Nanobody variants against an archaeal FeoA family protein

The target is a FeoA family protein from Archaea, or possibly one domain of it.

Target sequence: MEKTLLELEPGMQGAIARFIGNPGFIRKLRTIGIREGKNLTVVTRHPLGGPVVIEVDGREVTLGRGMAVRVVVDVAA

Starting nanobody (VHH) sequence: QLQLQESGPGLVKPSETLSLTCTVSGGSVRDIFSISGWIRQPPGKGLEWIGHIFASGNTEYNPSLENRVTISVDTSKNQFSLKLSSVTAADTAVYYCARVTYDDDSDPGYLYRGQGTLVTVSS

Predicted complex (target, then binder):
Amino acid sequence: MEKTLLELEPGMQGAIARFIGNPGFIRKLRTIGIREGKNLTVVTRHPLGGPVVIEVDGREVTLGRGMAVRVVVDVAA
Amino acid sequence: QLQLQESGPGLVKPSETLSLTCTVSGGSVRDIFSISGWIRQPPGKGLEWIGHIFASGNTEYNPSLENRVTISVDTSKNQFSLKLSSVTAADTAVYYCARVTYDDDSDPGYLYRGQGTLVTVSS
Repeated sequence: MEKTLLELEPGMQGAIARFIGNPGFIRKLRTIGIREGKNLTVVTRHPLGGPVVIEVDGREVTLGRGMAVRVVVDVAA
Repeated sequence: QLQLQESGPGLVKPSETLSLTCTVSGGSVRDIFSISGWIRQPPGKGLEWIGHIFASGNTEYNPSLENRVTISVDTSKNQFSLKLSSVTAADTAVYYCARVTYDDDSDPGYLYRGQGTLVTVSS
């Protein structure tokens, strides 16, 4: 089941399936360790605003909501 | 240009369900980079977030209201709606439909809001 990262609740886990964006955006994500096939856990996400914090490979990464909405995550049903 | 227009009854009886519809023009409710939702302002009070819905159909609601709130999307009419059950006089407010768009990878998004519609809960 695919959802954007922006809609995942704190504590949810999933595998990064793909990105929606230009090559520069995708390279930026990959440079900080966010790439297809990696598992993530959502650490912080508020419904009304603010960045999304995830854990990937044992470290936290902070993403703005415009970036988070463009990360597609496969979440077990 | 994206525009939002609220519609629905302005008067609702206590214990009944408040039902509003927001018609979206200049954009699509299917846009995955957008979030559609509702806020309200009771007389003499600040704005209160009610909830919102993602293009996937996933919803998030204000915990204080979540047991009475349903937000849904009608993609065929390019509309989203609010149902608030078991209303009391405390639910009297100006209701606004709202939409946040993330047209690029920037953080804050862009907020669009309708003009608002007064709903009065009264016998």

The site on the target takes in helical residues L6, E7, F25, R65, G66, M67, V69 and R70, strand residues E2, K3, T4, R18 and V72, and loop residues I20, R45, P47 and L48. Numbering runs sequentially along each chain, without an antibody scheme. All structures and outcomes here come from computation, and none from experiment. Each design mutates the best nanobody so far, the incumbent, and is compared with it.

F33L, in CDR1, strengthens the modelled interaction and becomes the incumbent. Leucine lies against the same target residues as phenylalanine, I20, V69 and R70, so the smaller side chain may simply fit better. Nearby, binder I32 reaches target T4 and binder Y102 reaches target V69, while contacts around target P47 rearrange and binder D104 loses a backbone hydrogen bond to target R70.

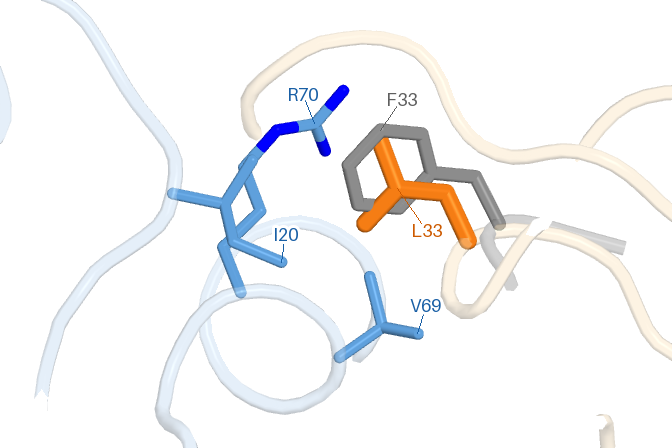
F33L beside target I20, V69 and R70, with the old side chain gray, the new one orange and target residues blue. Each close-up shows one of several predicted models, with close polar atoms joined by dashes; some don't hold up in repeat predictions, and the text doesn't count them.

Y102L, in CDR3, gives a far poorer predicted binder. The tyrosine rests on target L6, R65, G66 and V69 and hydrogen-bonds to R65, while its backbone bonds to R70. The leucine variant cannot be placed reliably on the target, so blaming the missing ring and hydroxyl is an inference from the old contacts.

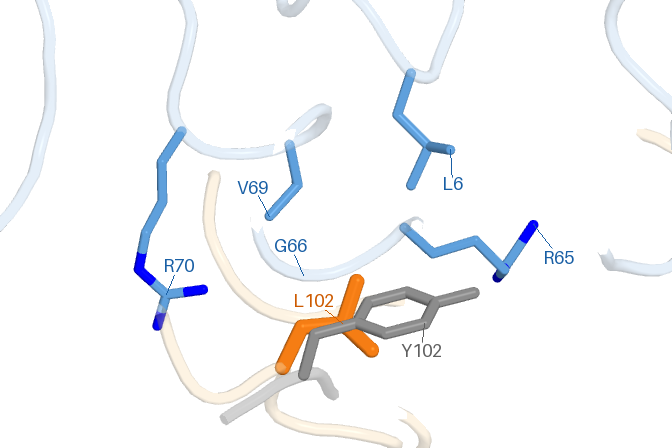
Y102L with target L6, R65, G66, V69 and R70.

Y102H underperforms the incumbent in silico. Histidine keeps the contacts with target G66 and V69 and the backbone bond to R70, but loses L6 and R65. Its shorter ring appears to cover only part of the surface that tyrosine spans.

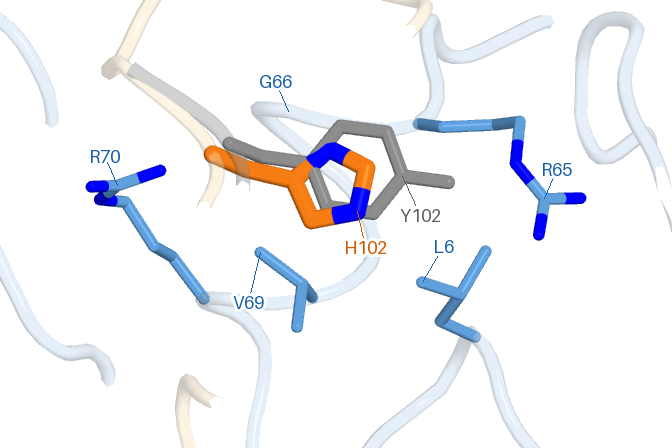
Y102H with target L6, R65, G66, V69 and R70.

With S56D, in CDR2, the modelled interaction gets much weaker. Serine hydrogen-bonds to target E7, and the mutant has no dependable modelled position. A likely cause is that aspartate replaces a hydrogen-bond donor with a negative charge next to the negatively charged glutamate.

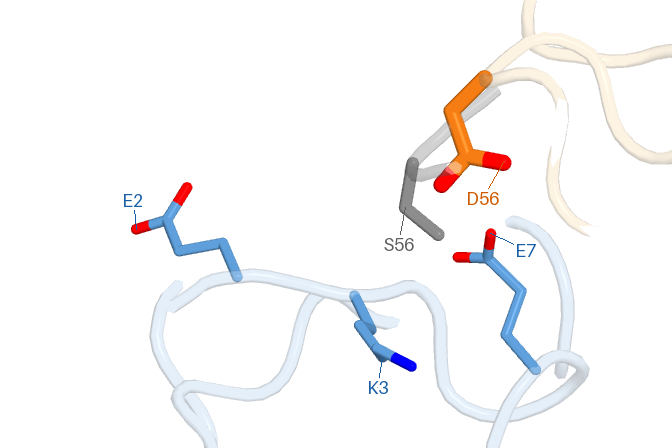
S56D near target E2, K3 and E7.

Together, N58S in CDR2 and D104G in CDR3 leave predicted binding about the same, and neither is kept. Asparagine hydrogen-bonds to target E7, including its backbone, whereas serine bonds to target K3 and E7. Glycine exchanges the aspartate's packing against target R70 for a backbone hydrogen bond. The mutations could each be neutral or could offset one another.

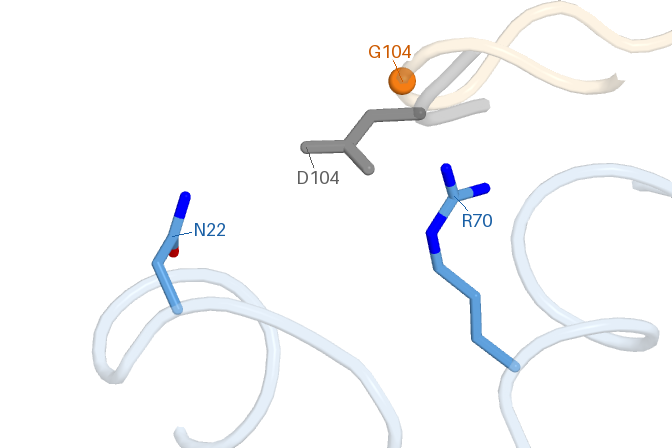
D104G near target N22 and R70.

D107Y, in CDR3, is roughly level with the incumbent in silico and is not adopted. Aspartate touches target R65; tyrosine also reaches G50 and G64 and hydrogen-bonds to the G50 backbone. Binder S106 loses its backbone bond to target G66, which may cancel the benefit of the added contacts.

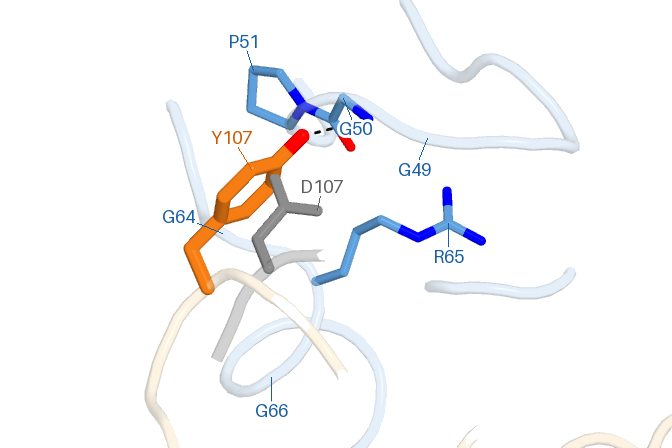
D107Y with target G49, G50, P51, G64, R65 and G66.

L33V makes little difference to the modelled interaction, so leucine stays. Valine meets the same target trio of I20, V69 and R70, and binder I32 now touches I20 as well. This patch seems to accept either branched aliphatic side chain.

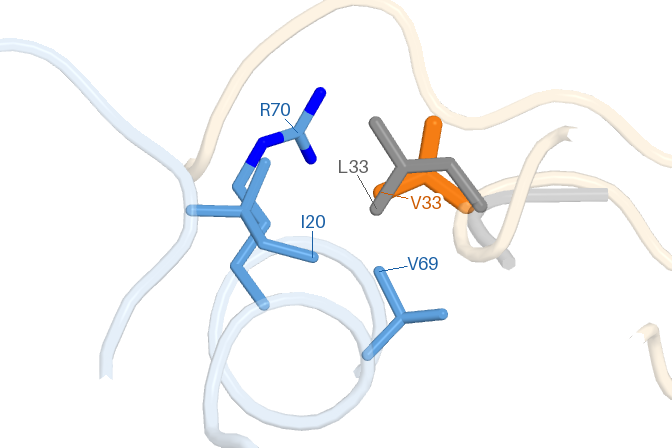
L33V beside target I20, V69 and R70.

E60H, in CDR2, is a poorer predicted binder. Glutamate forms a salt bridge with target R45 and lies against P47, though it also sits near the like-charged E9. Histidine hydrogen-bonds to target E9 and R45 and touches E7. The charge pairing with R45 appears to be worth more than these replacements and any relief from repulsion.

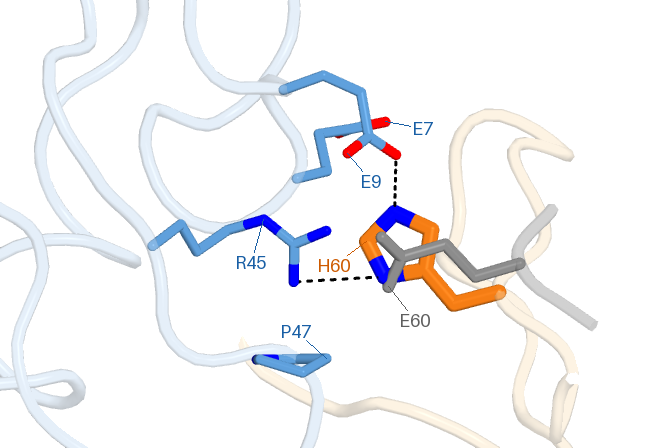
E60H among target E7, E9, R45 and P47.

Combining L33Y with N58S weakens the modelled interaction. Tyrosine stays on target I20 and V69 but loses R70, and serine again bonds to target K3 and E7. A poorly fitting ring would agree with the earlier preference for leucine over phenylalanine, but this design does not separate the two mutations.

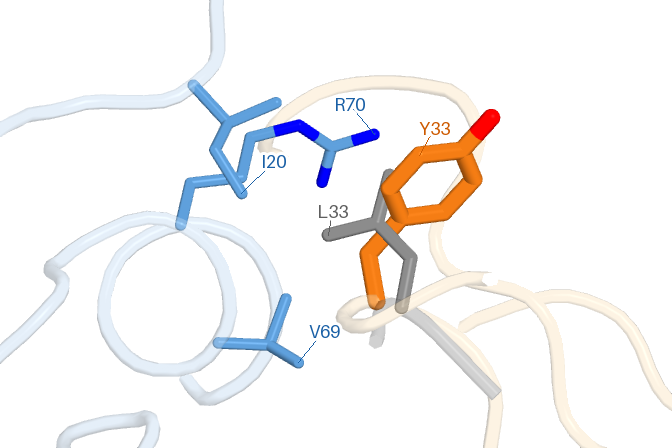
L33Y beside target I20, V69 and R70.

I35V in CDR1, paired with Y102L, underperforms by a wide margin in silico. The original isoleucine only grazes target L6, and the double mutant yields no trustworthy arrangement to inspect. Y102L alone already causes a large predicted loss, so the result says little about valine except that it offers no rescue.

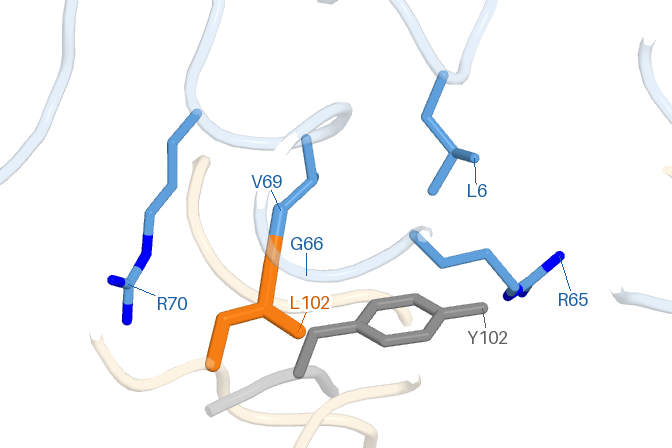
Y102L in the double mutant, with target L6, R65, G66, V69 and R70.

N58T gives a better predicted binder and joins F33L in the incumbent. Where asparagine bonds only to target E7, threonine hydrogen-bonds to K3 and E7 and also packs against E7. Serine makes similar bonds without that packing, which suggests a role for threonine's methyl group. Elsewhere, binder I32 meets target I20, binder D105 meets target F25, and binder D104 recovers its backbone bond to target R70, all of which may contribute.

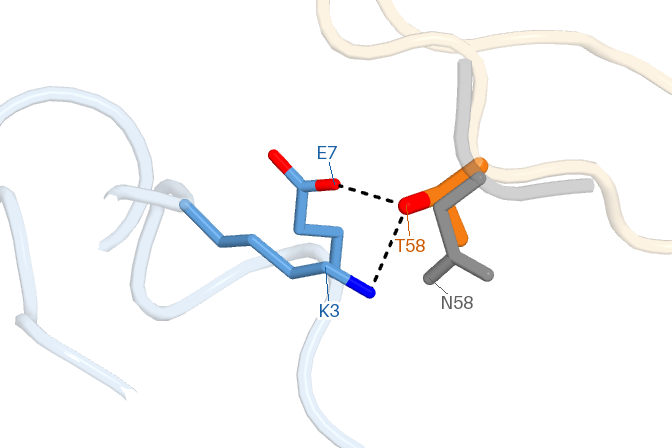
N58T beside target K3 and E7.

F54M, in CDR2, makes the modelled interaction far weaker. Phenylalanine covers target L6 and E7, while methionine retains only E7. The flat, rigid ring probably shields the hydrophobic L6 in a way that a thin, flexible chain does not.

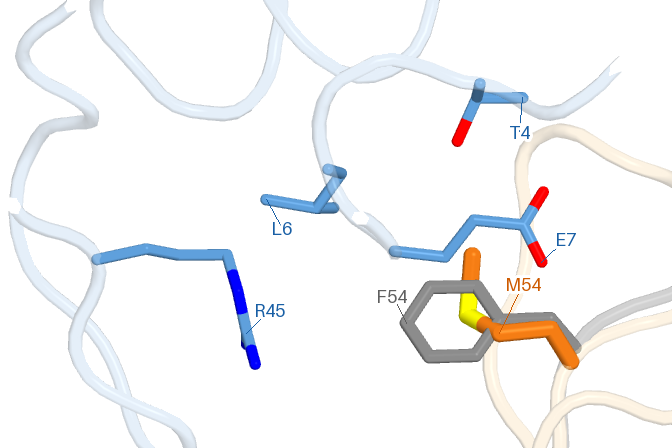
F54M with target T4, L6, E7 and R45.

T58V underperforms in silico. Valine has nearly the shape of threonine, with a methyl in place of the hydroxyl. It touches target K3, but the hydrogen bonds to K3 and E7 disappear, as does the packing on E7. This close comparison points to the hydroxyl as an important part of threonine's contribution.

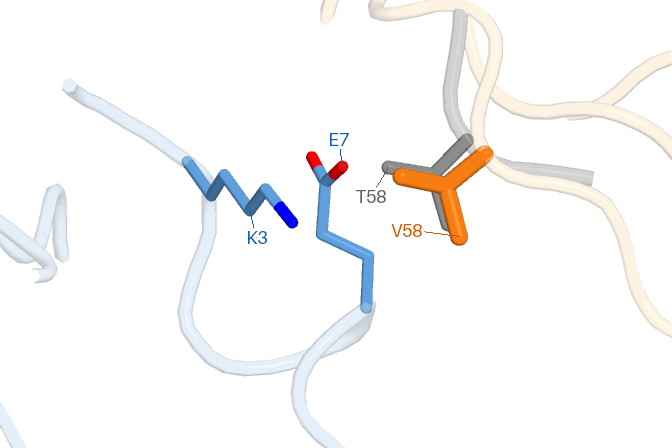
T58V beside target K3 and E7.

L33G yields a poorer predicted binder. With no side chain, the position gives up target I20 and R70 and only brushes V69. The earlier trim to valine is tolerated, but glycine presumably leaves this hydrophobic patch uncovered and may also loosen CDR1.

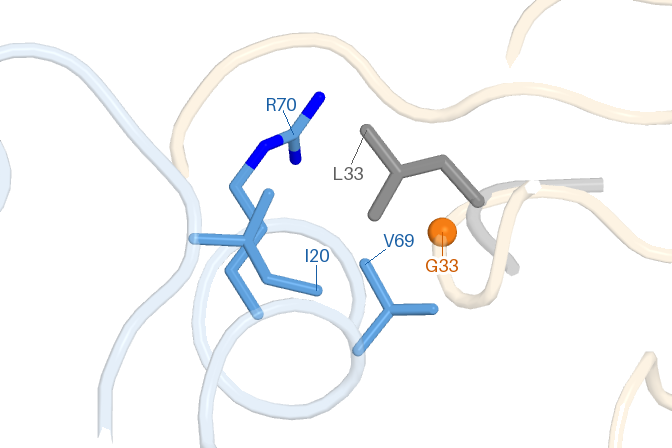
L33G beside target I20, V69 and R70.

With L33M and D104W together, the modelled interaction gets weaker. Methionine keeps target I20 and R70 but loses V69. Tryptophan, for all its size, makes only glancing contact with target M67 and R70, and the backbone bonds from binder positions 103 and 104 to R70 both vanish. Either mutation, or both, could be responsible.

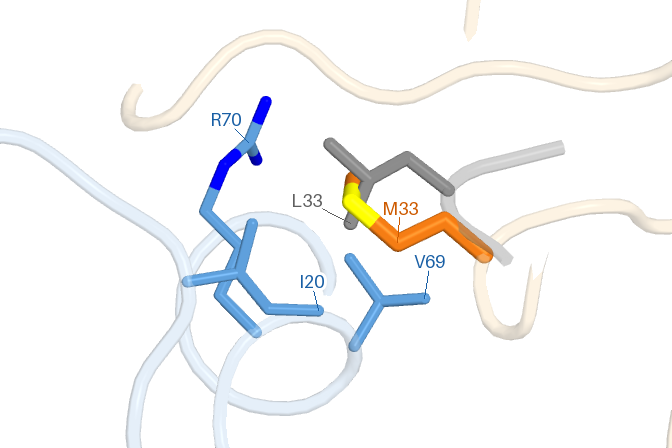
L33M beside target I20, V69 and R70.

Y102L, now made on the incumbent carrying T58, is again a far poorer predicted binder. This time the contacts can be read: leucine touches target R65 and V69 and keeps the backbone bond to R70, but loses L6, G66 and the hydrogen bond to R65. Hydrophobic character alone seems unable to stand in for tyrosine.

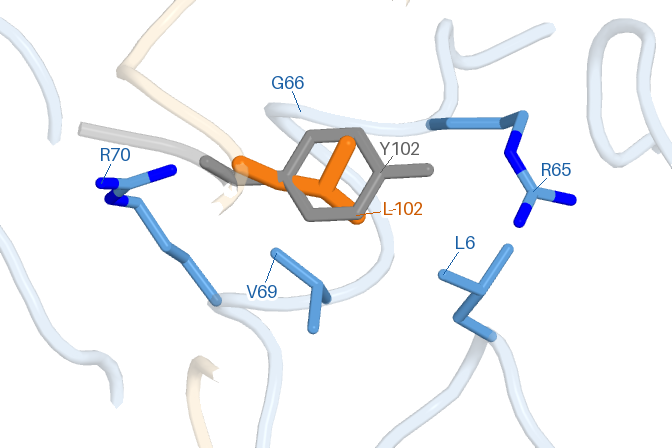
Y102L with target L6, R65, G66, V69 and R70.

E60F underperforms badly in silico. Phenylalanine lies against target E7, E9 and R45, but the salt bridge to R45 and the contact with P47 are gone. A nonpolar ring among charged residues lacks even histidine's hydrogen bonds, which may be why the penalty is larger here.

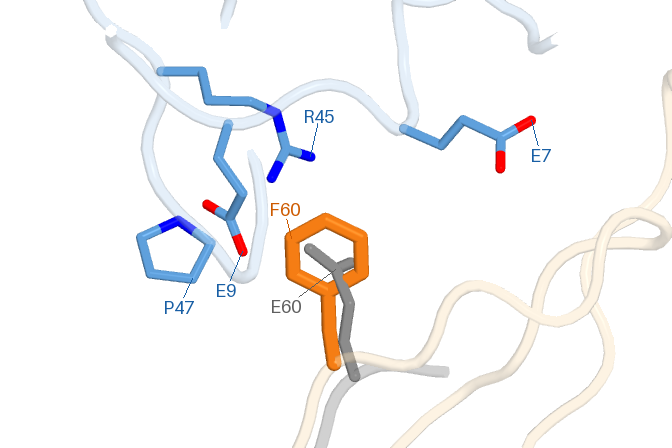
E60F among target E7, E9, R45 and P47.

Y102N greatly weakens the modelled interaction. Asparagine hardly reaches target R65, G66 and V69 and reproduces none of the tyrosine's hydrogen bonds, and binder D103 loses its backbone bond to target R70. Taken with leucine and histidine, this suggests that the position needs both a broad ring and a polar tip with enough reach.

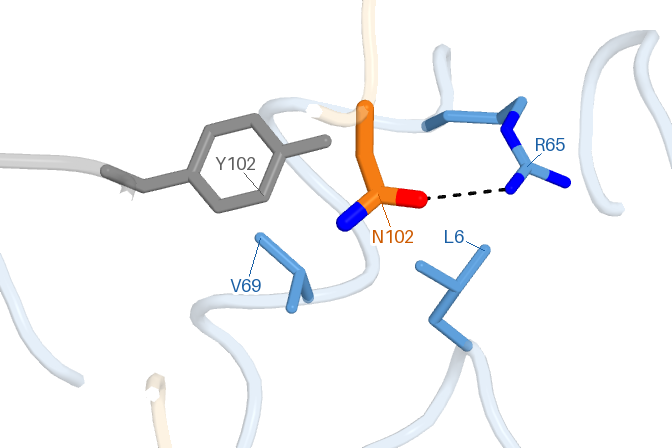
Y102N with target L6, R65 and V69, the old binder laid onto the new pose.

I35Y in CDR1 and D105P in CDR3 together outperform the incumbent in silico, and both are carried forward. Isoleucine scarcely meets target L6, whereas tyrosine hydrogen-bonds to target R65. Proline gives up the aspartate's salt bridge to target K28, keeps F25, and adds packing on R70 and a backbone-to-backbone hydrogen bond with M67. It may also stiffen the loop. Binder H52 regains contact with target P47. Neither mutation is tested alone, so the gain belongs to the pair.

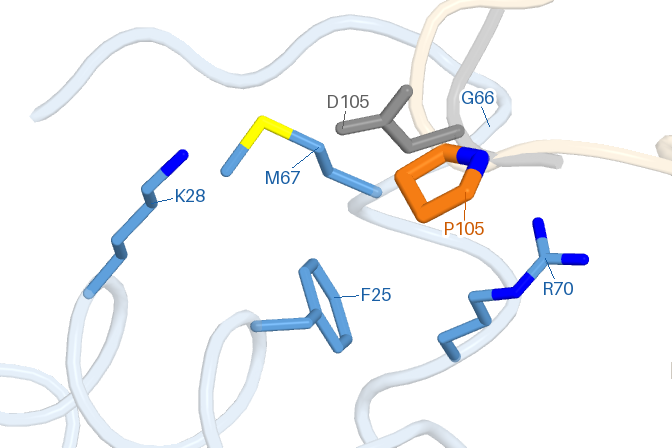
D105P with target F25, K28, G66, M67 and R70.

The best design overall carries F33L, I35Y, N58T and D105P. It is a far better predicted binder than the start, and its interface is modelled with confidence.

Final sequence: QLQLQESGPGLVKPSETLSLTCTVSGGSVRDILSYSGWIRQPPGKGLEWIGHIFASGTTEYNPSLENRVTISVDTSKNQFSLKLSSVTAADTAVYYCARVTYDDPSDPGYLYRGQGTLVTVSS

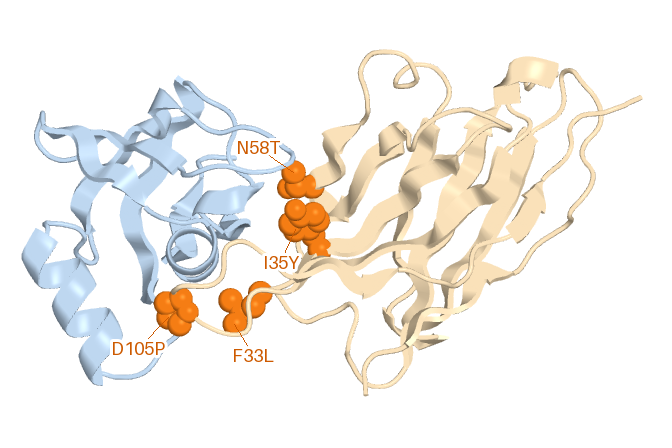
The whole final complex, with the target pale blue, the binder pale orange and side chains that differ from the start as orange spheres.

The predictions favor a binder with two aromatic anchors: tyrosine at 102, spanning target L6, R65, G66 and V69, and phenylalanine at 54, covering target L6 and E7. At binder position 33 they favor a branched aliphatic residue, leucine or valine, against target I20, V69 and R70. The charged part of the site prefers small hydroxyl-bearing partners, with serine at 56 for target E7 and threonine at 58 for target K3 and E7, along with glutamate at 60 to pair with target R45. Tyrosine at 35 and proline at 105 are favored as a pair, in a design whose CDR3 backbone bonds to target G66, M67 and R70.

The same predictions argue against shrinking the anchors at 54 and 102, placing a negative charge at 56, removing the hydroxyl at 58, trading the salt bridge at 60 for a ring, or using glycine or an aromatic residue at 33. Extra bulk at 107 adds contacts without a computed gain, so this target appears to reward side chains matched in shape and chemistry more than a larger footprint.